# Fitting a three-helix minibinder to an ArsR family regulator

The surface covered by the binder is mostly helical, with hydrophobic side chains bordered by charged ones. It belongs to an ArsR family transcriptional regulator from Actinomycetes.

Target sequence: MVVDELPCEDEQTDLLFHALADATRRDIVRRVLVQEASVSALAAHYAMSFAAVQKHVAVLERAHLVVKQRRGREQIVHGHVDALRRAARLLAALEELWRGRADRMAAVLAELDPDGGTPPDAPAPPAAPDGVPA

Starting binder, 72 residues: SISIEEALKILDKAEKGMDEFSKLLKKLKKEGKSSASDFKKAAKKDKKAREAFEALIAWVRGLELLERAKNQ

A model of the two together, with the target as the first chain:
């Protein structure tokens, strides 16, 4: 049996989570959404080397959160609008699934026994991520 | 419509939970679990992990609001 992983959305989500796990990268994204900035300006603002900023920007660019474009001798970083919209839709879908499960479990518990302190006999197994395809 | 300043306030509020998201992702990586699927699994089992996931969602939504406010 061949079990091939389809990396599309999961790989994109992994890149997004990695990119946003760092506070400096989060601050870079919000800053360049307000006003685009050169890598040089970002380096000065964060008191970081040019190379260190370039590394952060590369991680953000792989996650499609920013785009870096050459303008003359400068590298200009700006927010990537379409990717942000896709990321927001993806995360909203995950939240909706999560809320729906919690609401259904609460409703089931209320139907079985509204008298608190006597839980139902159904254990709460670890939630699996396989509840919703795509 | 929302102003840039209002969107930034939403981001500031969401940022308060993002350290917990970062800590959870580091923990999962040490366990060999670095996928978004693993993060979602943890959020289903643990209230702090769920709050970290909700903070990430709020933060990304705040970014979207900021982008829309800037382009109005």

Binder helix 1 runs past target A21, R26 and R30, helix 2 reaches target D14, F17 and W98, and helix 3 lies across target L20, L33, L91 and E95. All structures and effects on binding come from computational prediction, with nothing measured. Each candidate is built on and compared with the template, the best design so far. Substitutions always refer to the binder.

## 1. A36S+S37K

Consider A36S+S37K, which is predicted to hurt binding severely. The binder shifts, and position 36 loses its hold on target T13, D14 and F17. Salt bridges to target R26 and R30 also break. Position 37 has no stable contact before or after, so the cause of the movement is unclear.

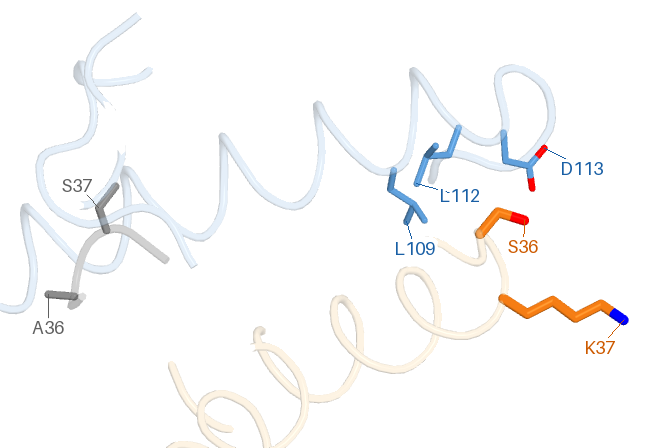
A36S+S37K with the old binder laid onto the new pose near target L109, L112 and D113, showing old side chains in gray, new ones in orange and target residues in blue. Only one of the repeated predictions is pictured each time, with dashes for its possible hydrogen bonds; some don't hold up in repeat predictions, and the text doesn't count them.

## 2. L25Y+K29A+A36S+K40L

The L25Y+K29A+A36S+K40L candidate is compared with the template, and its predicted binding is better. The larger Y25 keeps leucine's contact with target F17 and also reaches H18 and A21. The S36 hydroxyl adds a hydrogen bond to target D14. L40 meets target L94 as lysine did, but without a charge, while position 29 stays clear of the interface. No substitution can be credited alone, though serine at 36 seems unlikely to explain the previous loss by itself. This candidate becomes the template.

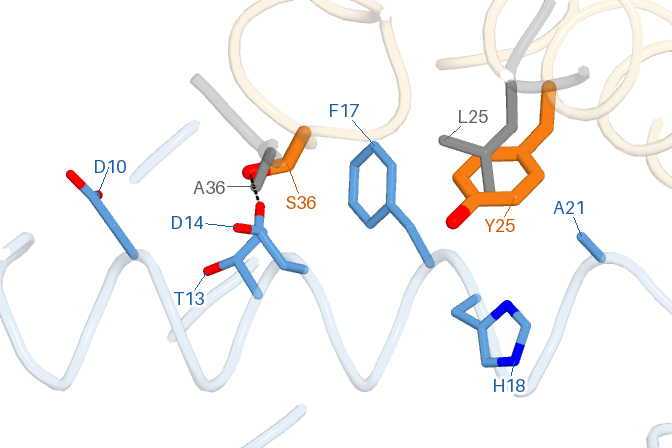
A36S and L25Y beside target D14, F17, H18 and A21.

## 3. S35G+R61H

For S35G+R61H, the computed verdict is neutral. Loop position 35 only grazes target D14 with either residue. Histidine gives up the salt bridge from binder R61 to target E95, suggesting that this pair is dispensable. The template stands.

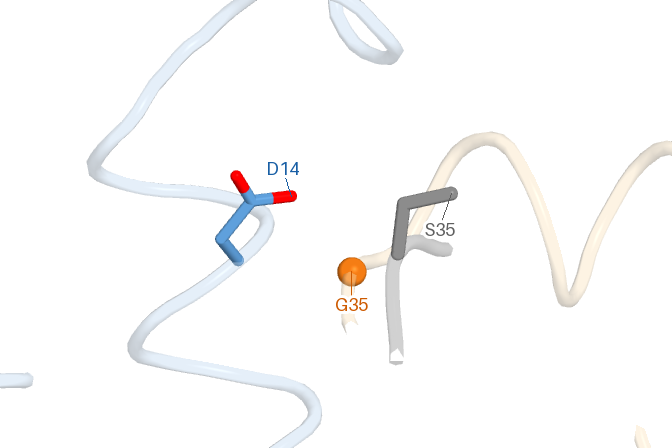
S35G near target D14.

## 4. D12E+E15N+M18R+E67R

If D12E+E15N+M18R+E67R is tested, it is expected to fall far behind the template. Positions 12 and 15 lose their salt bridges to target R30 and R26. R18 gains a backbone hydrogen bond with target R26 but puts like charges together, and R67 replaces attraction to target R85 with repulsion. Facing arginine with arginine is a plausible liability at both sites.

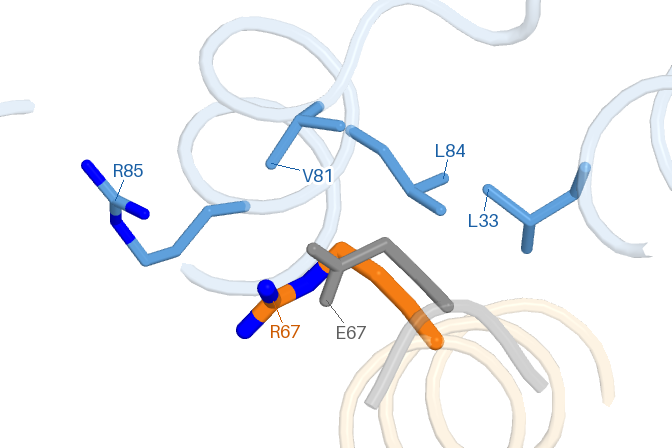
E67R among target L33, V81, L84 and R85.

## 5. M18Q+S22L

Taken together, M18Q+S22L appears in the model to disfavor binding strongly. Q18 still lies against target R26, though it is more polar than methionine. L22 touches target A21 but cannot form serine's hydrogen bonds to that residue's backbone and to target R26. The salt bridge from binder D19 to target R26 goes too. Either substitution could be responsible.

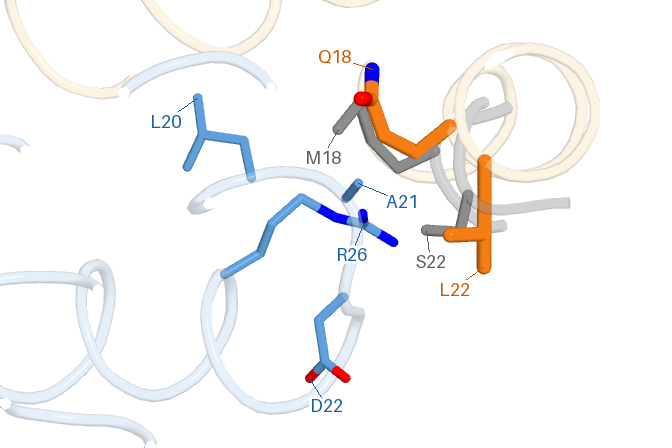
S22L and M18Q around target A21, D22 and R26.

## 6. E15Q+F21M+S36P+L66V

Next is E15Q+F21M+S36P+L66V, which is predicted to weaken binding greatly. Q15 loses the salt bridge to target R26. M21 keeps target L20 but gives up F17 and A21, and the shorter V66 keeps target L33 but gives up R30 and V34. Proline, lacking both a hydroxyl and a backbone NH, forfeits the hydrogen bonds to target D14. The losses may well add up.

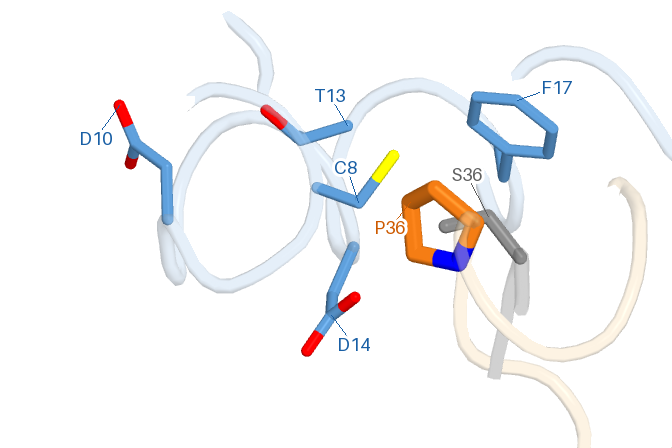
S36P beside target T13, D14 and F17.

## 7. I57V+E67I

Set against the template, I57V+E67I is computed to bind better. I67 gives up glutamate's salt bridge to target R85 and keeps its contacts with target L33, V81 and L84, a greasy patch that probably suits a nonpolar side chain. V57 touches target L91 as well as E95, and binder K70 gains a hydrogen bond to the backbone of target L33. The pair shares the credit and is carried into the new template.

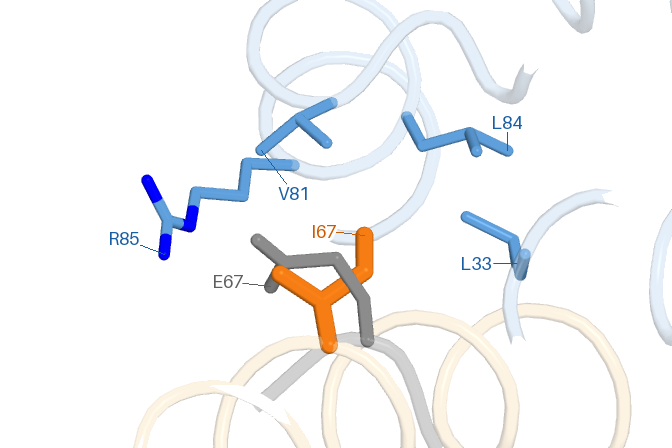
E67I among target L33, V81, L84 and R85.

## 8. D12A+E15D

The predicted verdict on D12A+E15D is no real change. Aspartate at 15 preserves the salt bridge to target R26. Alanine at 12 abandons the one to target R30, which therefore seems optional. The template is kept.

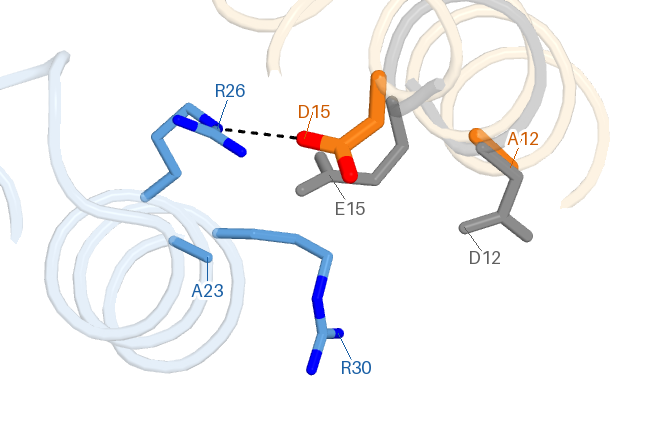
E15D and D12A near target A23, R26 and R30.

## 9. E15L+S36P+L40R+L66F

Put to the test, E15L+S36P+L40R+L66F is expected to trail the template. L15 loses target R26, and P36 again removes the hydrogen bonds to target D14. R40 retains target W98 but leaves L94, while F66 loses target L33 and only brushes V34. The whole binder also moves, making individual effects hard to separate.

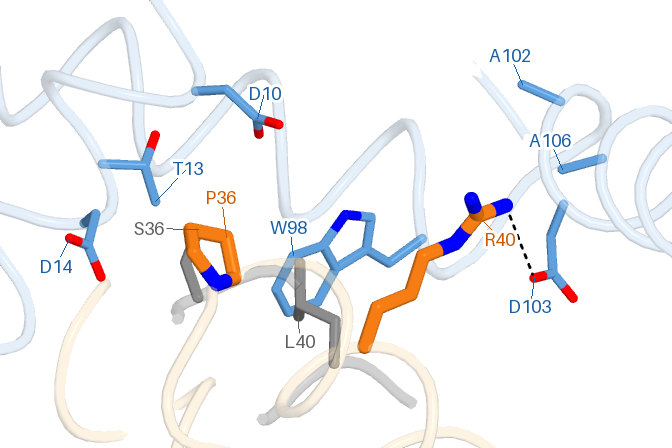
S36P and L40R, with the old binder laid onto the new pose, near target T13, D14 and W98.

## 10. D19S+K41E+A43P+E54V

As a set, D19S+K41E+A43P+E54V appears to disfavor modelled binding. S19 loses the salt bridge to target R26. V54 loses the one to target R99, though it also removes an acid from beside target E95. Position 41 remains out of contact. P43 touches target W98 as alanine did, but proline may strain helix 2.

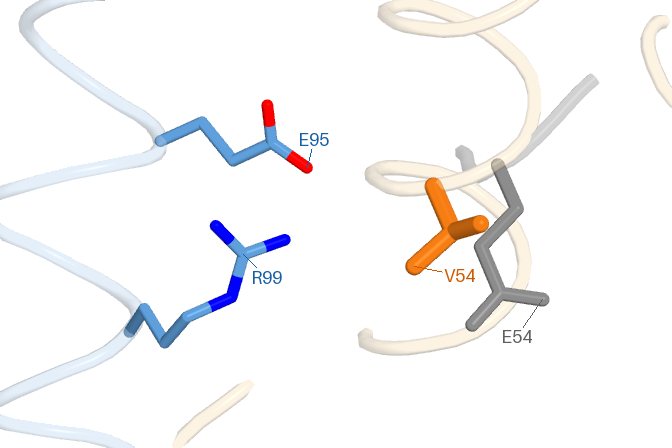
E54V near target E95 and R99.

## 11. L8M+E15Q+K26E+L40M

Now take L8M+E15Q+K26E+L40M, which leaves predicted binding about the same. Methionine at 40 covers target L94 and W98 just as leucine does, and binder positions 8 and 26 are marginal to the interface. Q15 gives up its salt bridge to target R26 without evident cost. The template is unchanged.

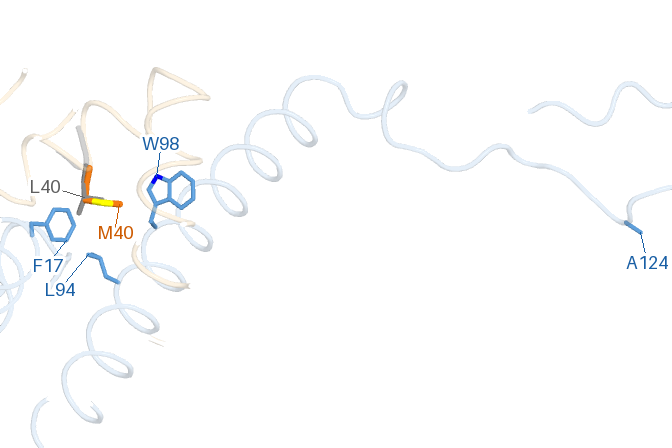
L40M beside target F17, L94 and W98.

## 12. E15Q+M18D

The E15Q+M18D candidate, compared with the template, is predicted to bind far worse. Q15 again loses its salt bridge, and D18 loses methionine's contact with target R26. Since E15Q has just been tolerated, M18D is the likelier cause. An acid might seem a natural partner for arginine, but this position appears to prefer a long, nonpolar chain lying against it.

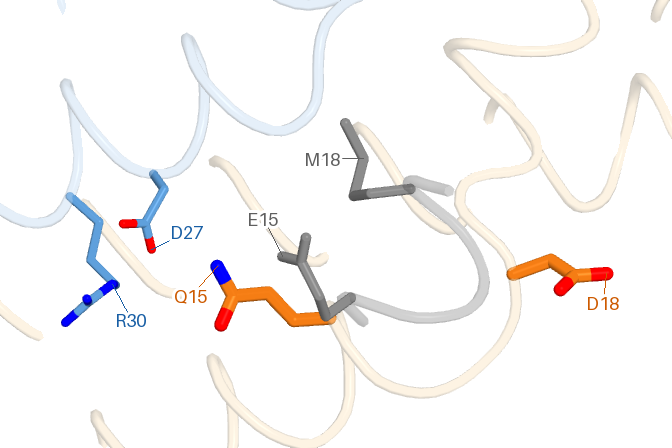
M18D and E15Q, with the old binder laid onto the new pose, near target D27 and R30.

## 13. L11K+D12Q+L40Y+E54Q

For L11K+D12Q+L40Y+E54Q, the computed verdict is a large loss. K11 still touches target R30 but brings a positive charge, just as Q12 removes the acid that paired with that arginine. Y40 keeps target W98 while trading L94 for C8, and Q54 loses the salt bridge to target R99. Repulsion and a poorer fit at position 40 could both contribute.

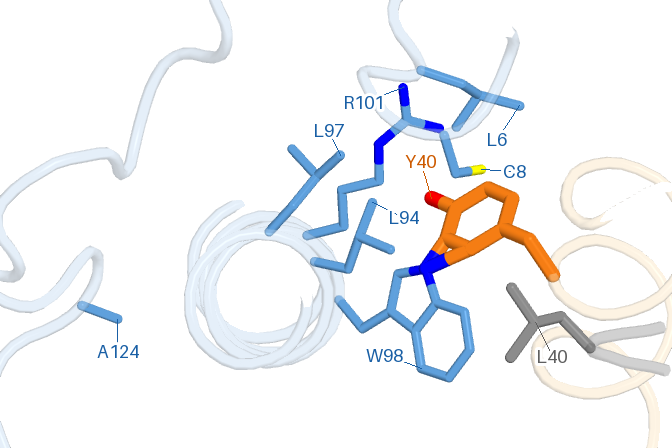
L40Y among target C8, L94, W98 and R101.

## 14. F21L+S22R

If F21L+S22R is tried, it is expected to come out behind the template. Where phenylalanine spans target F17, L20 and A21, leucine reaches only A21. R22 loses serine's hydrogen bonds and scarcely meets target A21. Helix 1 seems to lose packing and polar contacts together.

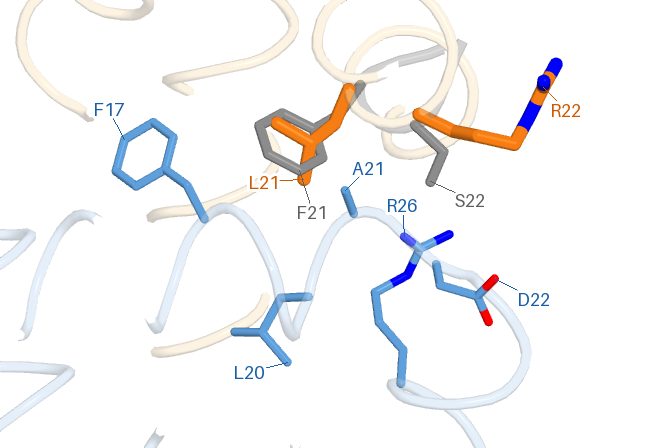
F21L and S22R around target F17, L20, A21 and R26.

## 15. K16P+E54L

Taken as a pair, K16P+E54L appears neutral for predicted binding. Position 16 has no lasting target contact either way. L54 rests against target E95, giving up both attraction to target R99 and repulsion from E95, effects that may cancel. The template stays.

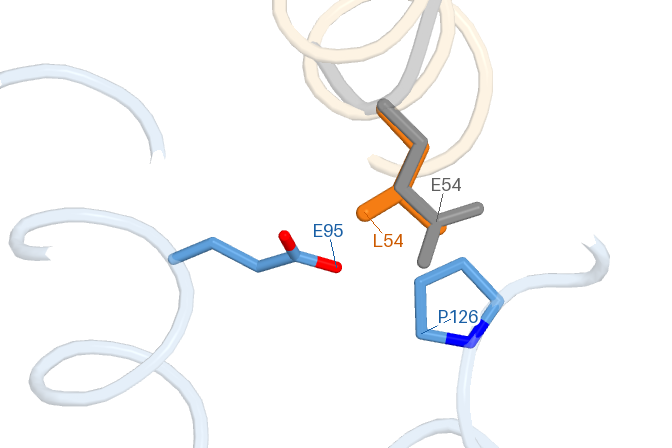
E54L, with the old binder laid onto the new pose, near target E95 and P126.

## 16. S22V+Y25L

Turn to S22V+Y25L, which is predicted to make little difference to binding. V22 keeps target A21 but loses serine's hydrogen bonds, and L25 retreats from target H18 and A21 to F17 alone. The lost contacts do not explain the tie, but it suggests that neither S22 nor Y25 is essential. The template is retained.

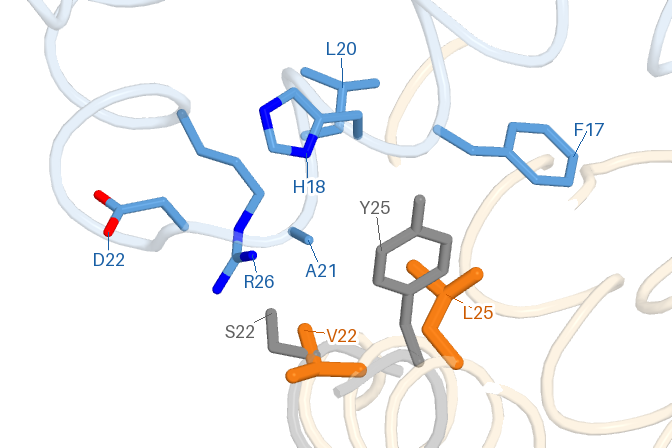
S22V and Y25L around target F17, H18, A21 and R26.

## 17. E15Q+F21Y

Weighed against the template, E15Q+F21Y has equivalent predicted binding. Tyrosine preserves the ring's contacts with target F17, L20 and A21 and adds a hydrogen bond to the F17 backbone. Q15 again forgoes its salt bridge to target R26. Either aromatic ring seems to serve, and the template holds.

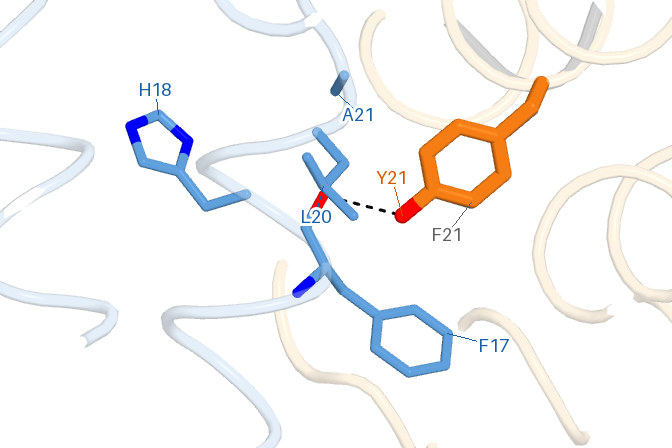
F21Y among target F17, H18, L20 and A21.

## 18. S22E+E54R+L63F+K70A

The predicted verdict on S22E+E54R+L63F+K70A is a loss. E22 forms a salt bridge with target R26 and a hydrogen bond to the A23 backbone, but sits near the acidic target D22. R54 pairs with target E95 instead of R99, and F63 keeps leucine's partners. A70 loses lysine's hydrogen bonds to the backbone of target L33 and V34. The new salt bridges apparently cannot offset the costs.

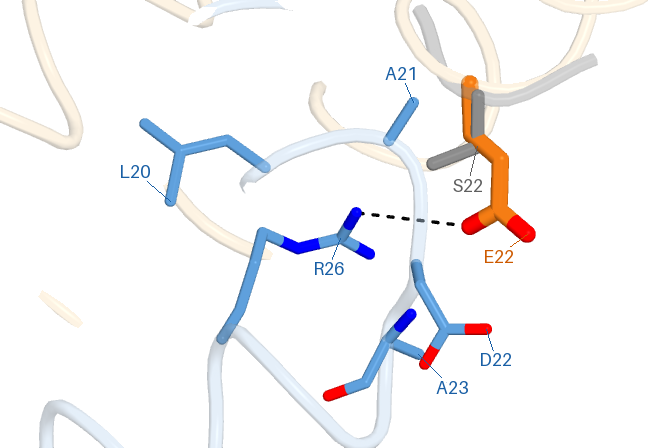
S22E beside target A21, D22, A23 and R26.

## What this target wants

The best design is candidate 7, carrying L25Y+K29A+A36S+K40L+I57V+E67I. It is predicted to bind better than the start, with a confidently modelled interface.

Final sequence: SISIEEALKILDKAEKGMDEFSKLYKKLAKEGKSSSSDFLKAAKKDKKAREAFEALVAWVRGLELLIRAKNQ

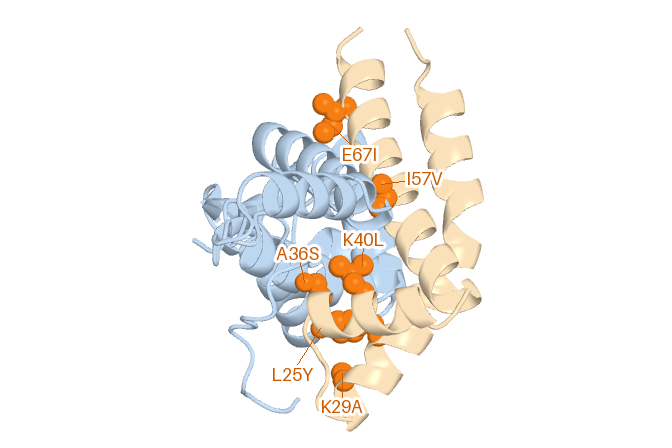
The final complex, with the target in pale blue, the binder in pale orange and the side chains that differ from the start as orange spheres.

The predictions favor a broad hydrophobic face. Binder F39, F53, L56, W59 and V60, never varied here, cover target F17, L20, L91 and their neighbors. Around them, the favored binder residues are an aromatic at 21, leucine or methionine at 40, valine at 57, leucine at 66 and isoleucine at 67. Binder M18 against target R26 looks especially sensitive, since every candidate replacing it does far worse.

Among polar contacts, the predictions favor binder S36 at target D14 and a small residue, serine or valine, at binder position 22. Salt bridges from binder positions 12, 15, 54 and 61 each appear expendable. Although the evidence comes from combined substitutions, the predictions argue against proline at 36, long side chains at 22, and positive charges facing target R26, R30 or R85.